Target, the nucleotidyltransferase domain-containing protein from Parashewanella: MIEIRKKDLLTIKHIAANTLIDGSKLWAYGSRVKGTSYEASDLDLVIITPKGKVNDIVDFREKLQESTLPILVQAYGWEYLPEHFKASIKTCYEEILF
Starting nanobody, numbered like the target straight along the chain: QVQLQESGGGLVQAGGSLRLSCAASGSTSGIISMGWYRQAPGKEREFVAGILRAGFTAYADSVKGRFTISRDNDTVYLQMNSLKPEDTAVYYCAADVLVSRRDGELEDYWGQGTQVTVSS

The two are predicted to dock like this:
Amino acid sequence: MIEIRKKDLLTIKHIAANTLIDGSKLWAYGSRVKGTSYEASDLDLVIITPKGKVNDIVDFREKLQESTLPILVQAYGWEYLPEHFKASIKTCYEEILF
Amino acid sequence: QVQLQESGGGLVQAGGSLRLSCAASGSTSGIISMGWYRQAPGKEREFVAGILRAGFTAYADSVKGRFTISRDNDTVYLQMNSLKPEDTAVYYCAADVLVSRRDGELEDYWGQGTQVTVSS
């Protein structure tokens, strides 16, 4: 379970559905998934882009930033992350279905 | 360009502790992660610990529970506890910097290294 307000999760789902390429996945990780978050903790996301497709990660981050979300959302593209971060994220994540 | 300066290496007895520091300077706004690698004589360089700008950490299995990476702005630290002779190596700071662009492509930068020697 992601430590986040239900309405903020719905906002994220809405933005993802309207911004990311069909077939993309969105994973939450970090303190809000591990159960170690505090009120102002960032929400950490990775975007998994379908093979052969391209997502505009900057556009996605900007839309989250301009939204009503009361917390900062960090978003990275999965494909270019160093492997040791990928390995660590895979041990403890929550998929956001949108 | 990013420059990385390590410090804190030295000689310590097994069971002891050291704290490494790495200060990044230059065009640091594009740094998305920093971390530590090490290379012992005759071995390939291996990952030790890394931290994303957002604070997420990753560790090699061989150091989990003994080493802690942390960040304060553009300086990262590696607290090394319960040191073993096997930890003897040159420790390198590295940074992954966003070269682009909307797809998130990265380029890596490296420090000059600092020697850590753990005696029995």

The structures and the effects on binding described here were all computed, none was measured, and they are best read as reasonable guesses.

The first mutant carried a single substitution in CDR2, A to V at position 58, and it ranked about level with the starting design, which therefore stayed the best design so far. A58 had rested against the target's H84 and F85, neighbors on one helix. V58 kept both and added S88, further along that helix, while the backbone of R53 gained a hydrogen bond to the target's Y76. Valine offers more nonpolar surface than alanine, which probably explains the wider contact, but nothing in the contacts says why this brought no predicted gain.

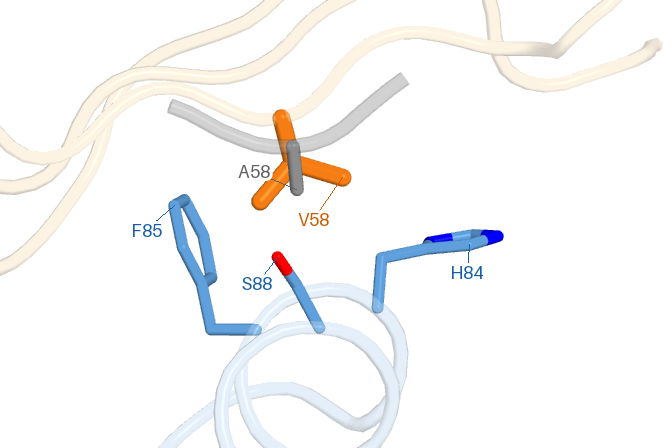
A to V at position 58, with the old side chain in gray, the new one in orange and the target's H84, F85 and S88 in blue. Here and below, any dashes link polar atoms that lie close in one sampled model; the text counts only contacts that most of the models share.

Next came D to L at position 103, in CDR3, and this mutant ranked lower, a plain predicted loss. D103 had made only slight contact with the target's Y80, so there was little to lose on paper. The position of L103 could not be modelled with confidence, and its contacts cannot be read. The change swapped a charged side chain for a greasy one, but the contacts do not show why that should hurt.

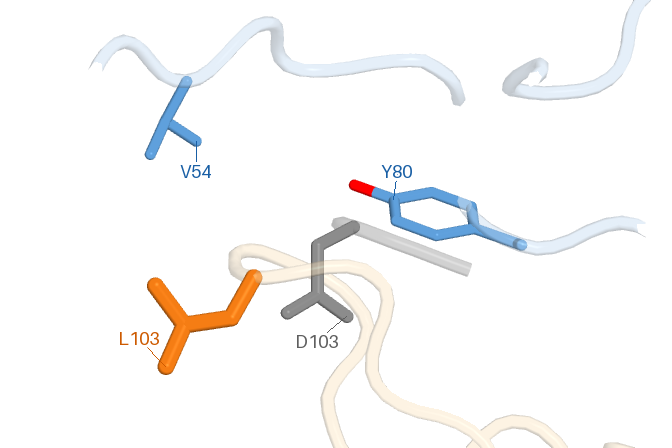
D to L at position 103, shown with the target's V54 and Y80.

The third mutant changed L to P at position 106, also in CDR3. It ranked higher, a plain predicted gain, and became the best design so far. L106 had sat against P82 in a target loop; P106 sat instead against Y80, at the helix next to it. Proline's compact nonpolar ring is a reasonable partner for an aromatic side chain, which may be part of the reason. Other contacts moved too: L98 now met Y76, and A54 left Q74 for Y29 and D44. As this was the only substitution, the gain belongs to it, whether through Y80 or through these shifts.

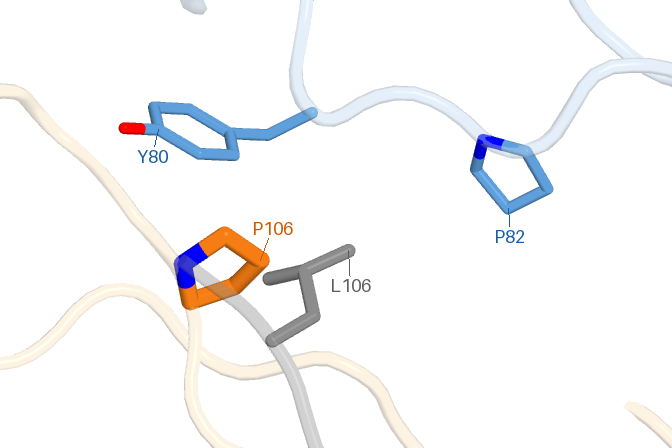
L to P at position 106, shown with the target's Y80 and P82.

Two neighbors in CDR2 were then changed together, T to L at position 57 and A to L at position 58. The mutant ranked far lower, a large predicted loss. Before the change, the backbone of T57 held a hydrogen bond to S88, and A58 lay against H84 and F85. Neither leucine could be placed reliably. Two bulkier side chains side by side may simply have been too much for this stretch of the target's helix, though the pair does not reveal which one mattered more.

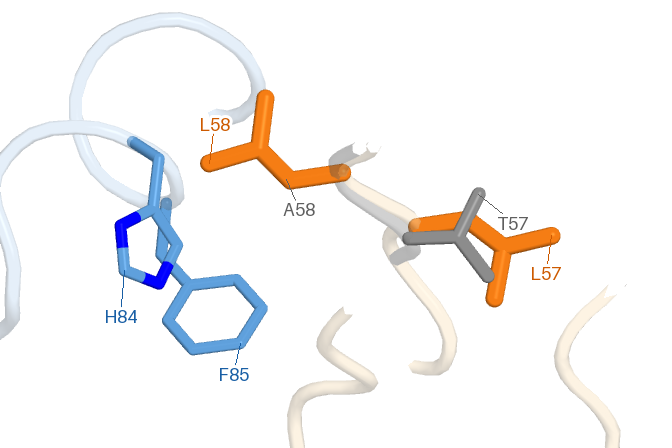
T to L at position 57 and A to L at position 58, laid onto the earlier design's pose with the target's H84 and F85.

In CDR3, S to R at position 100 was combined with P to L at position 106, which put the original leucine back. This mutant also ranked far lower. S100 had only brushed the target's V58, while P106 had its contact with Y80. The model gave no dependable position for either new side chain. Arginine is much larger than serine and charged, and it would have arrived beside a nonpolar valine, a plausible source of trouble; but the loss of P106 came with it, so the blame cannot be divided.

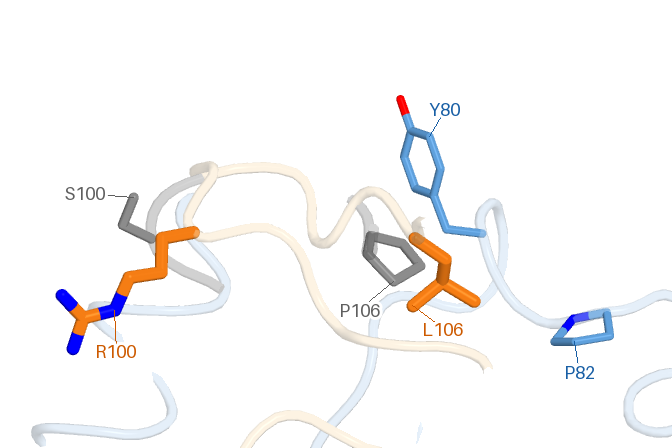
S to R at position 100 and P to L at position 106, shown with the target's Y80 and P82.

Three substitutions followed at once: A to S at position 54 in CDR2, and D to H at position 96 and G to Y at position 104 in CDR3. The mutant ranked higher, a plain predicted gain, and took over as the best design so far. S54 formed a hydrogen bond with D44 and touched Q74, where A54 had touched Y29 and D44. H96 reached the backbone of Y80 with a hydrogen bond and lay against P82, which D96 had hardly met. Y104 sat against Y80, where G104 had offered almost nothing. Nearby, the salt bridge to D56 passed from R102 to R101. Larger or more polar side chains probably gave the target more to hold, but the three share the credit.

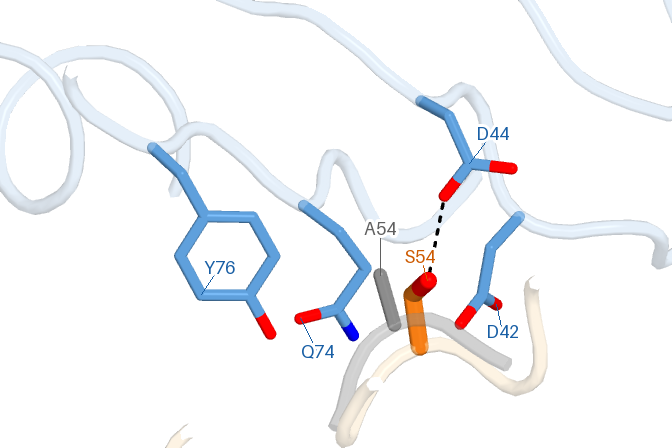
A to S at position 54, with the old binder laid onto the new pose and the target's D42, D44, Q74 and Y76.

The next mutant paired A to M at position 58 in CDR2 with L to Y at position 98 in CDR3, and it ranked far lower. A58 had been in contact with F85, and L98 had made only light contact with Y80. Neither replacement settled into a trustworthy position. Methionine is much longer than alanine, so crowding against the helix is a fair suspicion, but the tyrosine could equally have been at fault.

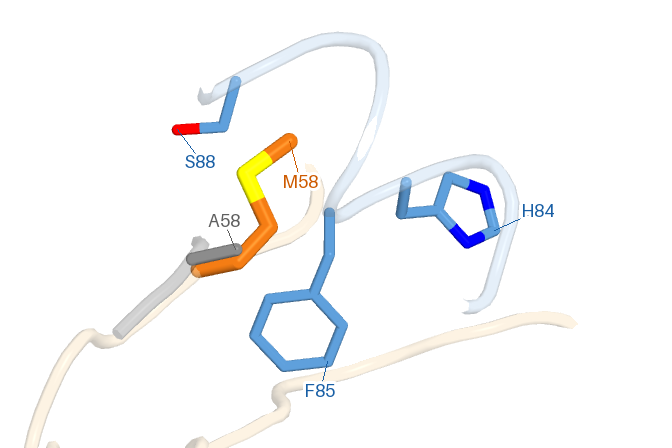
A to M at position 58, shown with the target's H84, F85 and S88.

Within CDR2, L to I at position 52 and S to D at position 54 were tried together, and the mutant showed a large predicted loss. L52 had lain among Y29, Y76 and F85, and S54 had its hydrogen bond to D44 and its contact with Q74. The new side chains could not be located with any confidence. An aspartate facing the target's D44 would set two negative charges near each other, the likeliest problem here, though the change at position 52 was never separated from it.

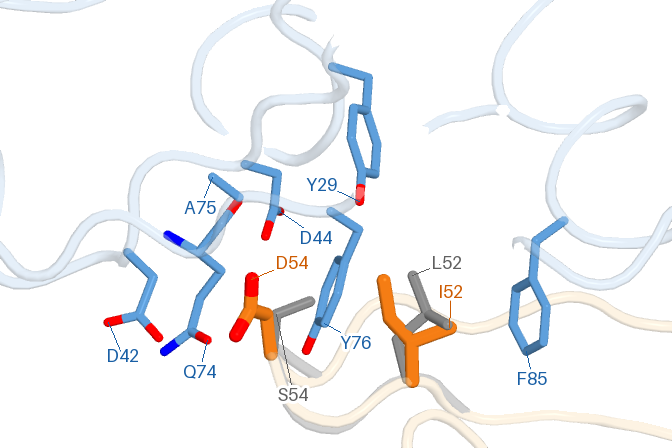
L to I at position 52 and S to D at position 54, laid onto the earlier design's pose with the target's Y29, D42, D44, Q74, A75, Y76 and F85.

A to V at position 58 then returned, this time with D to E at position 108 in CDR3. The mutant ranked far higher, a large predicted gain, and became the best design so far. V58 widened the contact from F85 alone to H84, F85 and S88, in keeping with its larger nonpolar side chain. Position 108 had no lasting contact with the target before or after. I32 and L98 both came to rest on Y80, and S54 gave up its bond to D44 but gained contact with Y76. The valine had made no difference on the starting design, so either the altered surroundings or E108 must have mattered, and the pair does not say which.

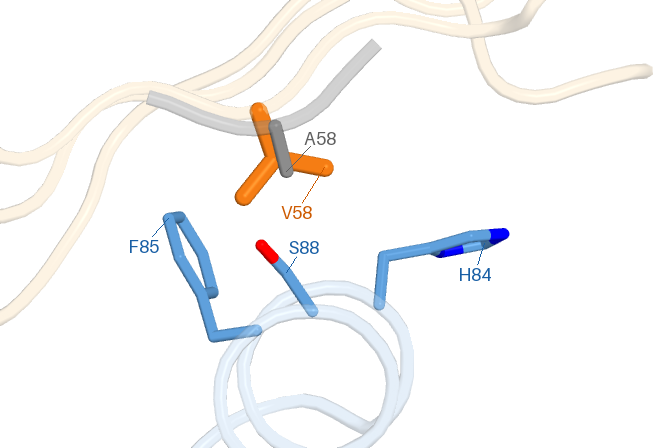
A to V at position 58, shown with the target's H84, F85 and S88.

A single substitution, L to A at position 52, ranked far lower. L52 had bridged Y76 and F85; A52 kept F85 and lost Y76. The smaller side chain probably left too little nonpolar surface to span both aromatic residues. The neighborhood loosened as well: I32 came away from Y80, and S54 lost its contact with Y76 and its backbone hydrogen bond to it, regaining only the bond to D44.

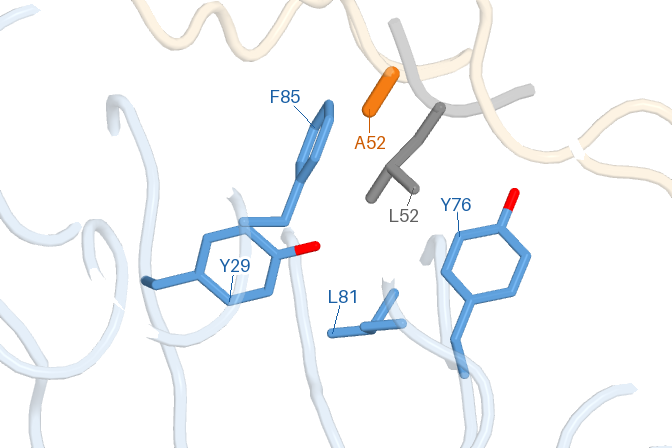
L to A at position 52, shown with the target's Y29, Y76, L81 and F85.

The same position was changed again, L to I at 52, now alongside S to I at position 54. This too was a large predicted loss. I52 kept both Y76 and F85, so the visible damage lay next door: S54 had touched Q74 and Y76 and held a backbone hydrogen bond to Y76, while I54 had no lasting contact. A greasy side chain is probably a poor match for polar Q74, although the two substitutions were not tested apart.

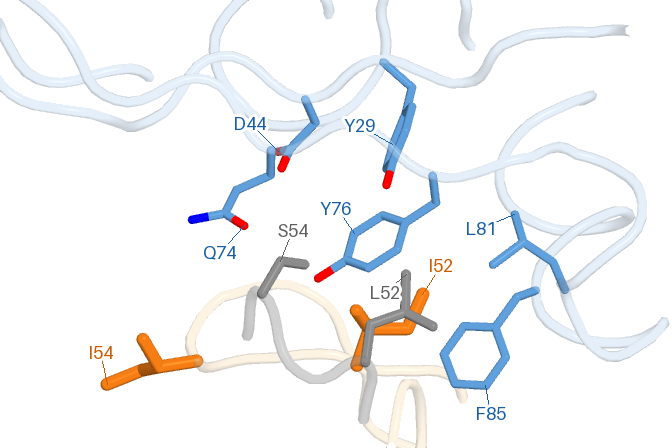
L to I at position 52 and S to I at position 54, shown with the target's Y29, D44, Q74, Y76, L81 and F85.

I to W at position 51 in CDR2 was joined with R to H at position 102 in CDR3, and the mutant ranked far lower. Residue 51 made only slight contact with F85 in either form. R102 had lain against V54 in a target loop, and H102 had no steady partner there, perhaps because histidine is shorter. Contacts elsewhere slipped as well, with I32 and L98 leaving Y80 and L52 leaving Y76. The bulky tryptophan may have disturbed its surroundings, but that remains a guess.

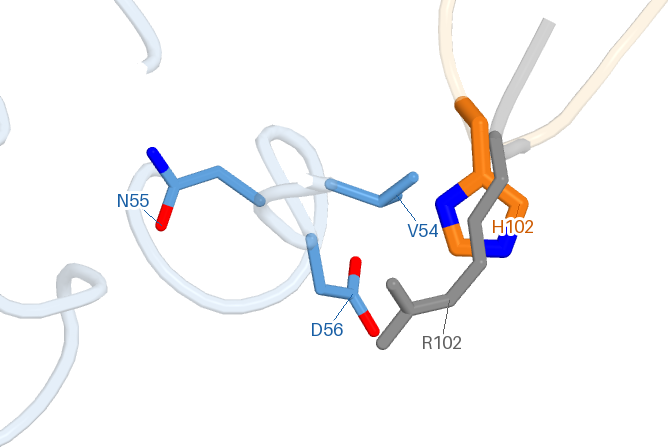
R to H at position 102, shown with the target's V54, N55 and D56.

F to Y at position 56, in CDR2, was tested alone and ranked lower, a plain predicted loss. F56 had nestled among Y29, G30, F85, S88 and I89. Y56 kept all five and even added a hydrogen bond to S88. The extra hydroxyl may cost more among these mostly nonpolar contacts than its bond returns. Farther off, Y104 lost its hydrogen bond to the backbone of N55.

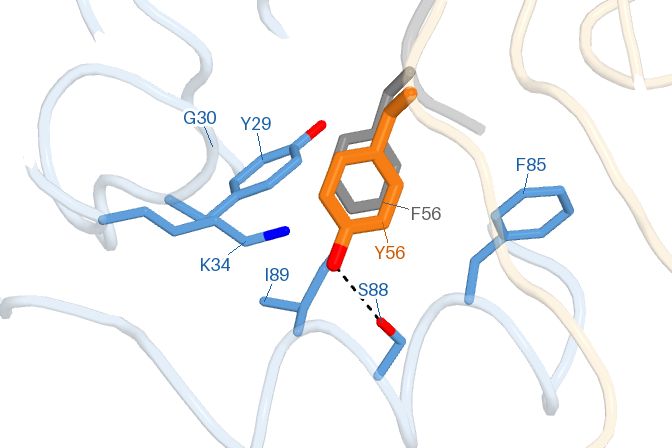
F to Y at position 56, shown with the target's Y29, G30, K34, F85, S88 and I89.

The same F to Y at position 56 was then combined with V to T at position 58 and Y to G at position 104, and this mutant also ranked lower. Y56 behaved as before. T58 gained a hydrogen bond to S88 but lost H84. G104 kept only a faint touch on Y80, where Y104 had bonded to T49 and to the backbone of N55 and had also lain against E79 and Y80. Glycine has no side chain to replace any of that, a likely contributor beside the loss already seen with Y56 alone.

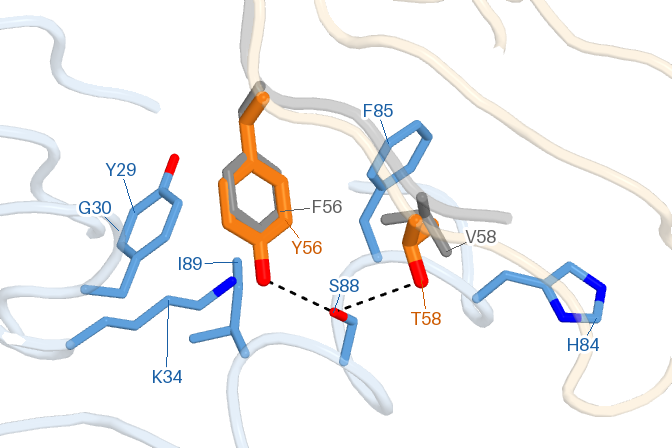
F to Y at position 56 and V to T at position 58, shown with the target's Y29, G30, K34, H84, F85, S88 and I89.

Another triple mutant had S to Y at position 54, L to A at position 98 and P to V at position 106. Its predicted loss was large. Y54 kept the contacts of S54, including the backbone bond to Y76, and V106 stayed on Y80. The clearest change was at position 98, where alanine, probably too small, lost the leucine's contact with Y80. Y104 also came away from E79. These losses look modest beside the size of the drop, and the contacts do not fully account for it.

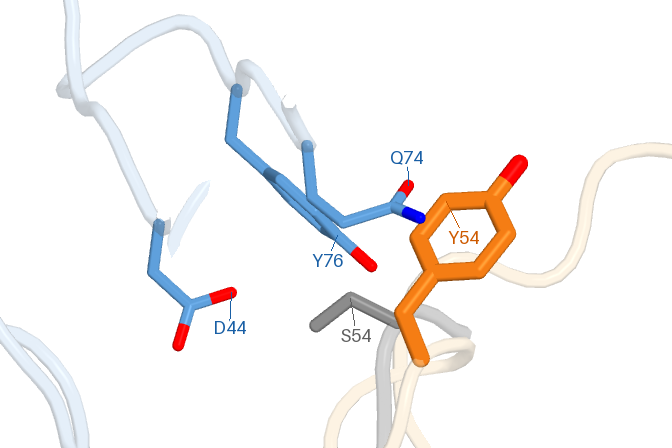
S to Y at position 54, shown with the target's D44, Q74 and Y76.

In CDR3, R to E at position 101 and Y to R at position 104 gave a mutant that ranked about the same as the best design so far, which kept its place. R101 had formed a salt bridge with D56 and touched V58; E101 kept V58, and formed a salt bridge with R61 and a hydrogen bond to Y80. R104 gave up the tyrosine's bonds to T49 and N55 but bonded to the backbone of K53 and stayed against E79. Each new charge found an oppositely charged neighbor, which probably explains the even trade.

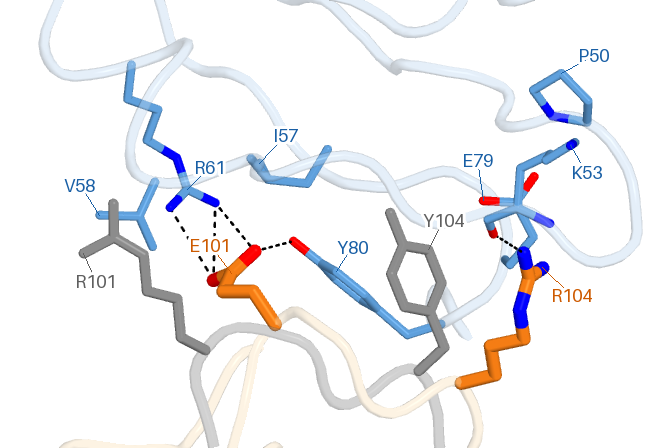
R to E at position 101 and Y to R at position 104, shown with the target's P50, K53, I57, V58, R61, E79 and Y80.

Two adjacent CDR2 residues both became phenylalanine, I to F at position 51 and L to F at position 52, and the mutant ranked far lower. I51 had made little contact with F85, while L52 had spanned Y76 and F85. The model could not settle where either new ring belonged. Two larger aromatic side chains in a row probably crowded this part of the interface, with no way to tell their effects apart.

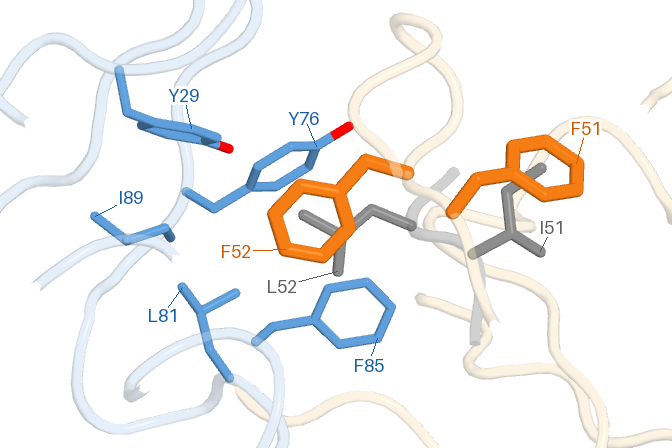
I to F at position 51 and L to F at position 52, shown with the target's Y29, Y76, L81, F85 and I89.

Finally, S to G at position 33 in CDR1, R to Q at position 53 in CDR2 and Y to E at position 104 in CDR3 were combined, and the mutant ranked far lower. G33 lost the contact S33 had made with F85, Q53 lost the backbone hydrogen bond to Y76, and E104 kept only a light touch on Y80. Glutamate near the target's E79 brings like charges together, a probable part of the loss, but all three substitutions weakened the interface.

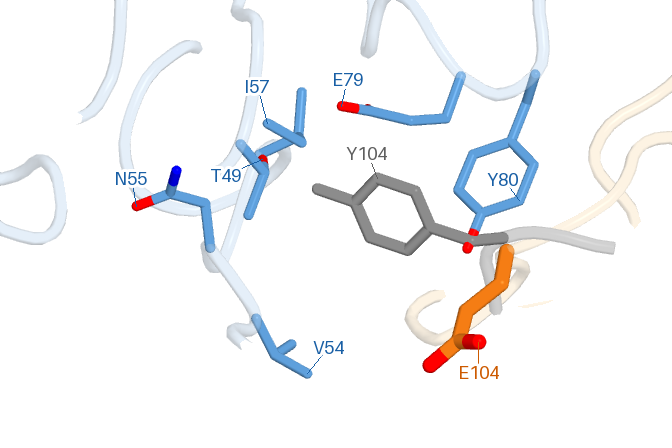
Y to E at position 104, shown with the target's T49, V54, N55, I57, E79 and Y80.

The overall best was therefore the mutant that paired V58 with E108, which also carried S54, H96, Y104 and P106. It ranked far higher than the starting design, and its interface was modelled with confidence.

Final design: QVQLQESGGGLVQAGGSLRLSCAASGSTSGIISMGWYRQAPGKEREFVAGILRSGFTVYADSVKGRFTISRDNDTVYLQMNSLKPEDTAVYYCAAHVLVSRRDYEPEEYWGQGTQVTVSS

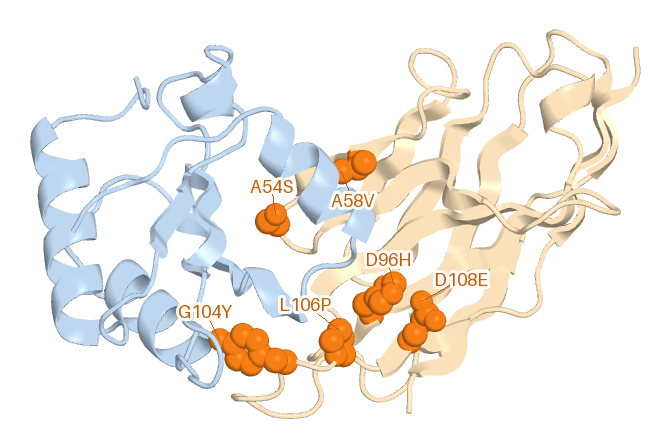
The whole final complex, target in pale blue and binder in pale orange, with the side chains that differ from the start as orange spheres.

The predictions favor a binder that covers the target's aromatic patch, Y76, Y80 and F85, with well-fitted nonpolar side chains and places polar or charged ones around it. Position 56 wants phenylalanine, since tyrosine lost ground even alone. Position 52 wants leucine: alanine alone was costly, and isoleucine and phenylalanine appeared only in combinations that failed. Position 58 seems to suit valine, which was neutral at first and later part of a large gain; leucine and methionine came with large losses, and threonine with a smaller one. Position 106 favors proline against Y80, and L98 is probably worth keeping for the same tyrosine.

Position 54 seems to want a small polar residue such as serine near Q74, Y76 and D44; aspartate, isoleucine and tyrosine all came in failed combinations. At position 104, tyrosine worked well and arginine held level alongside E101, while glycine and glutamate fell in groups of changes, so a negative charge near E79 is best avoided. Position 101 can pair with D56 as arginine or, together with R104, with R61 as glutamate. D103 is better left alone, for reasons the contacts do not show, and the separate worth of H96 and E108 remains open.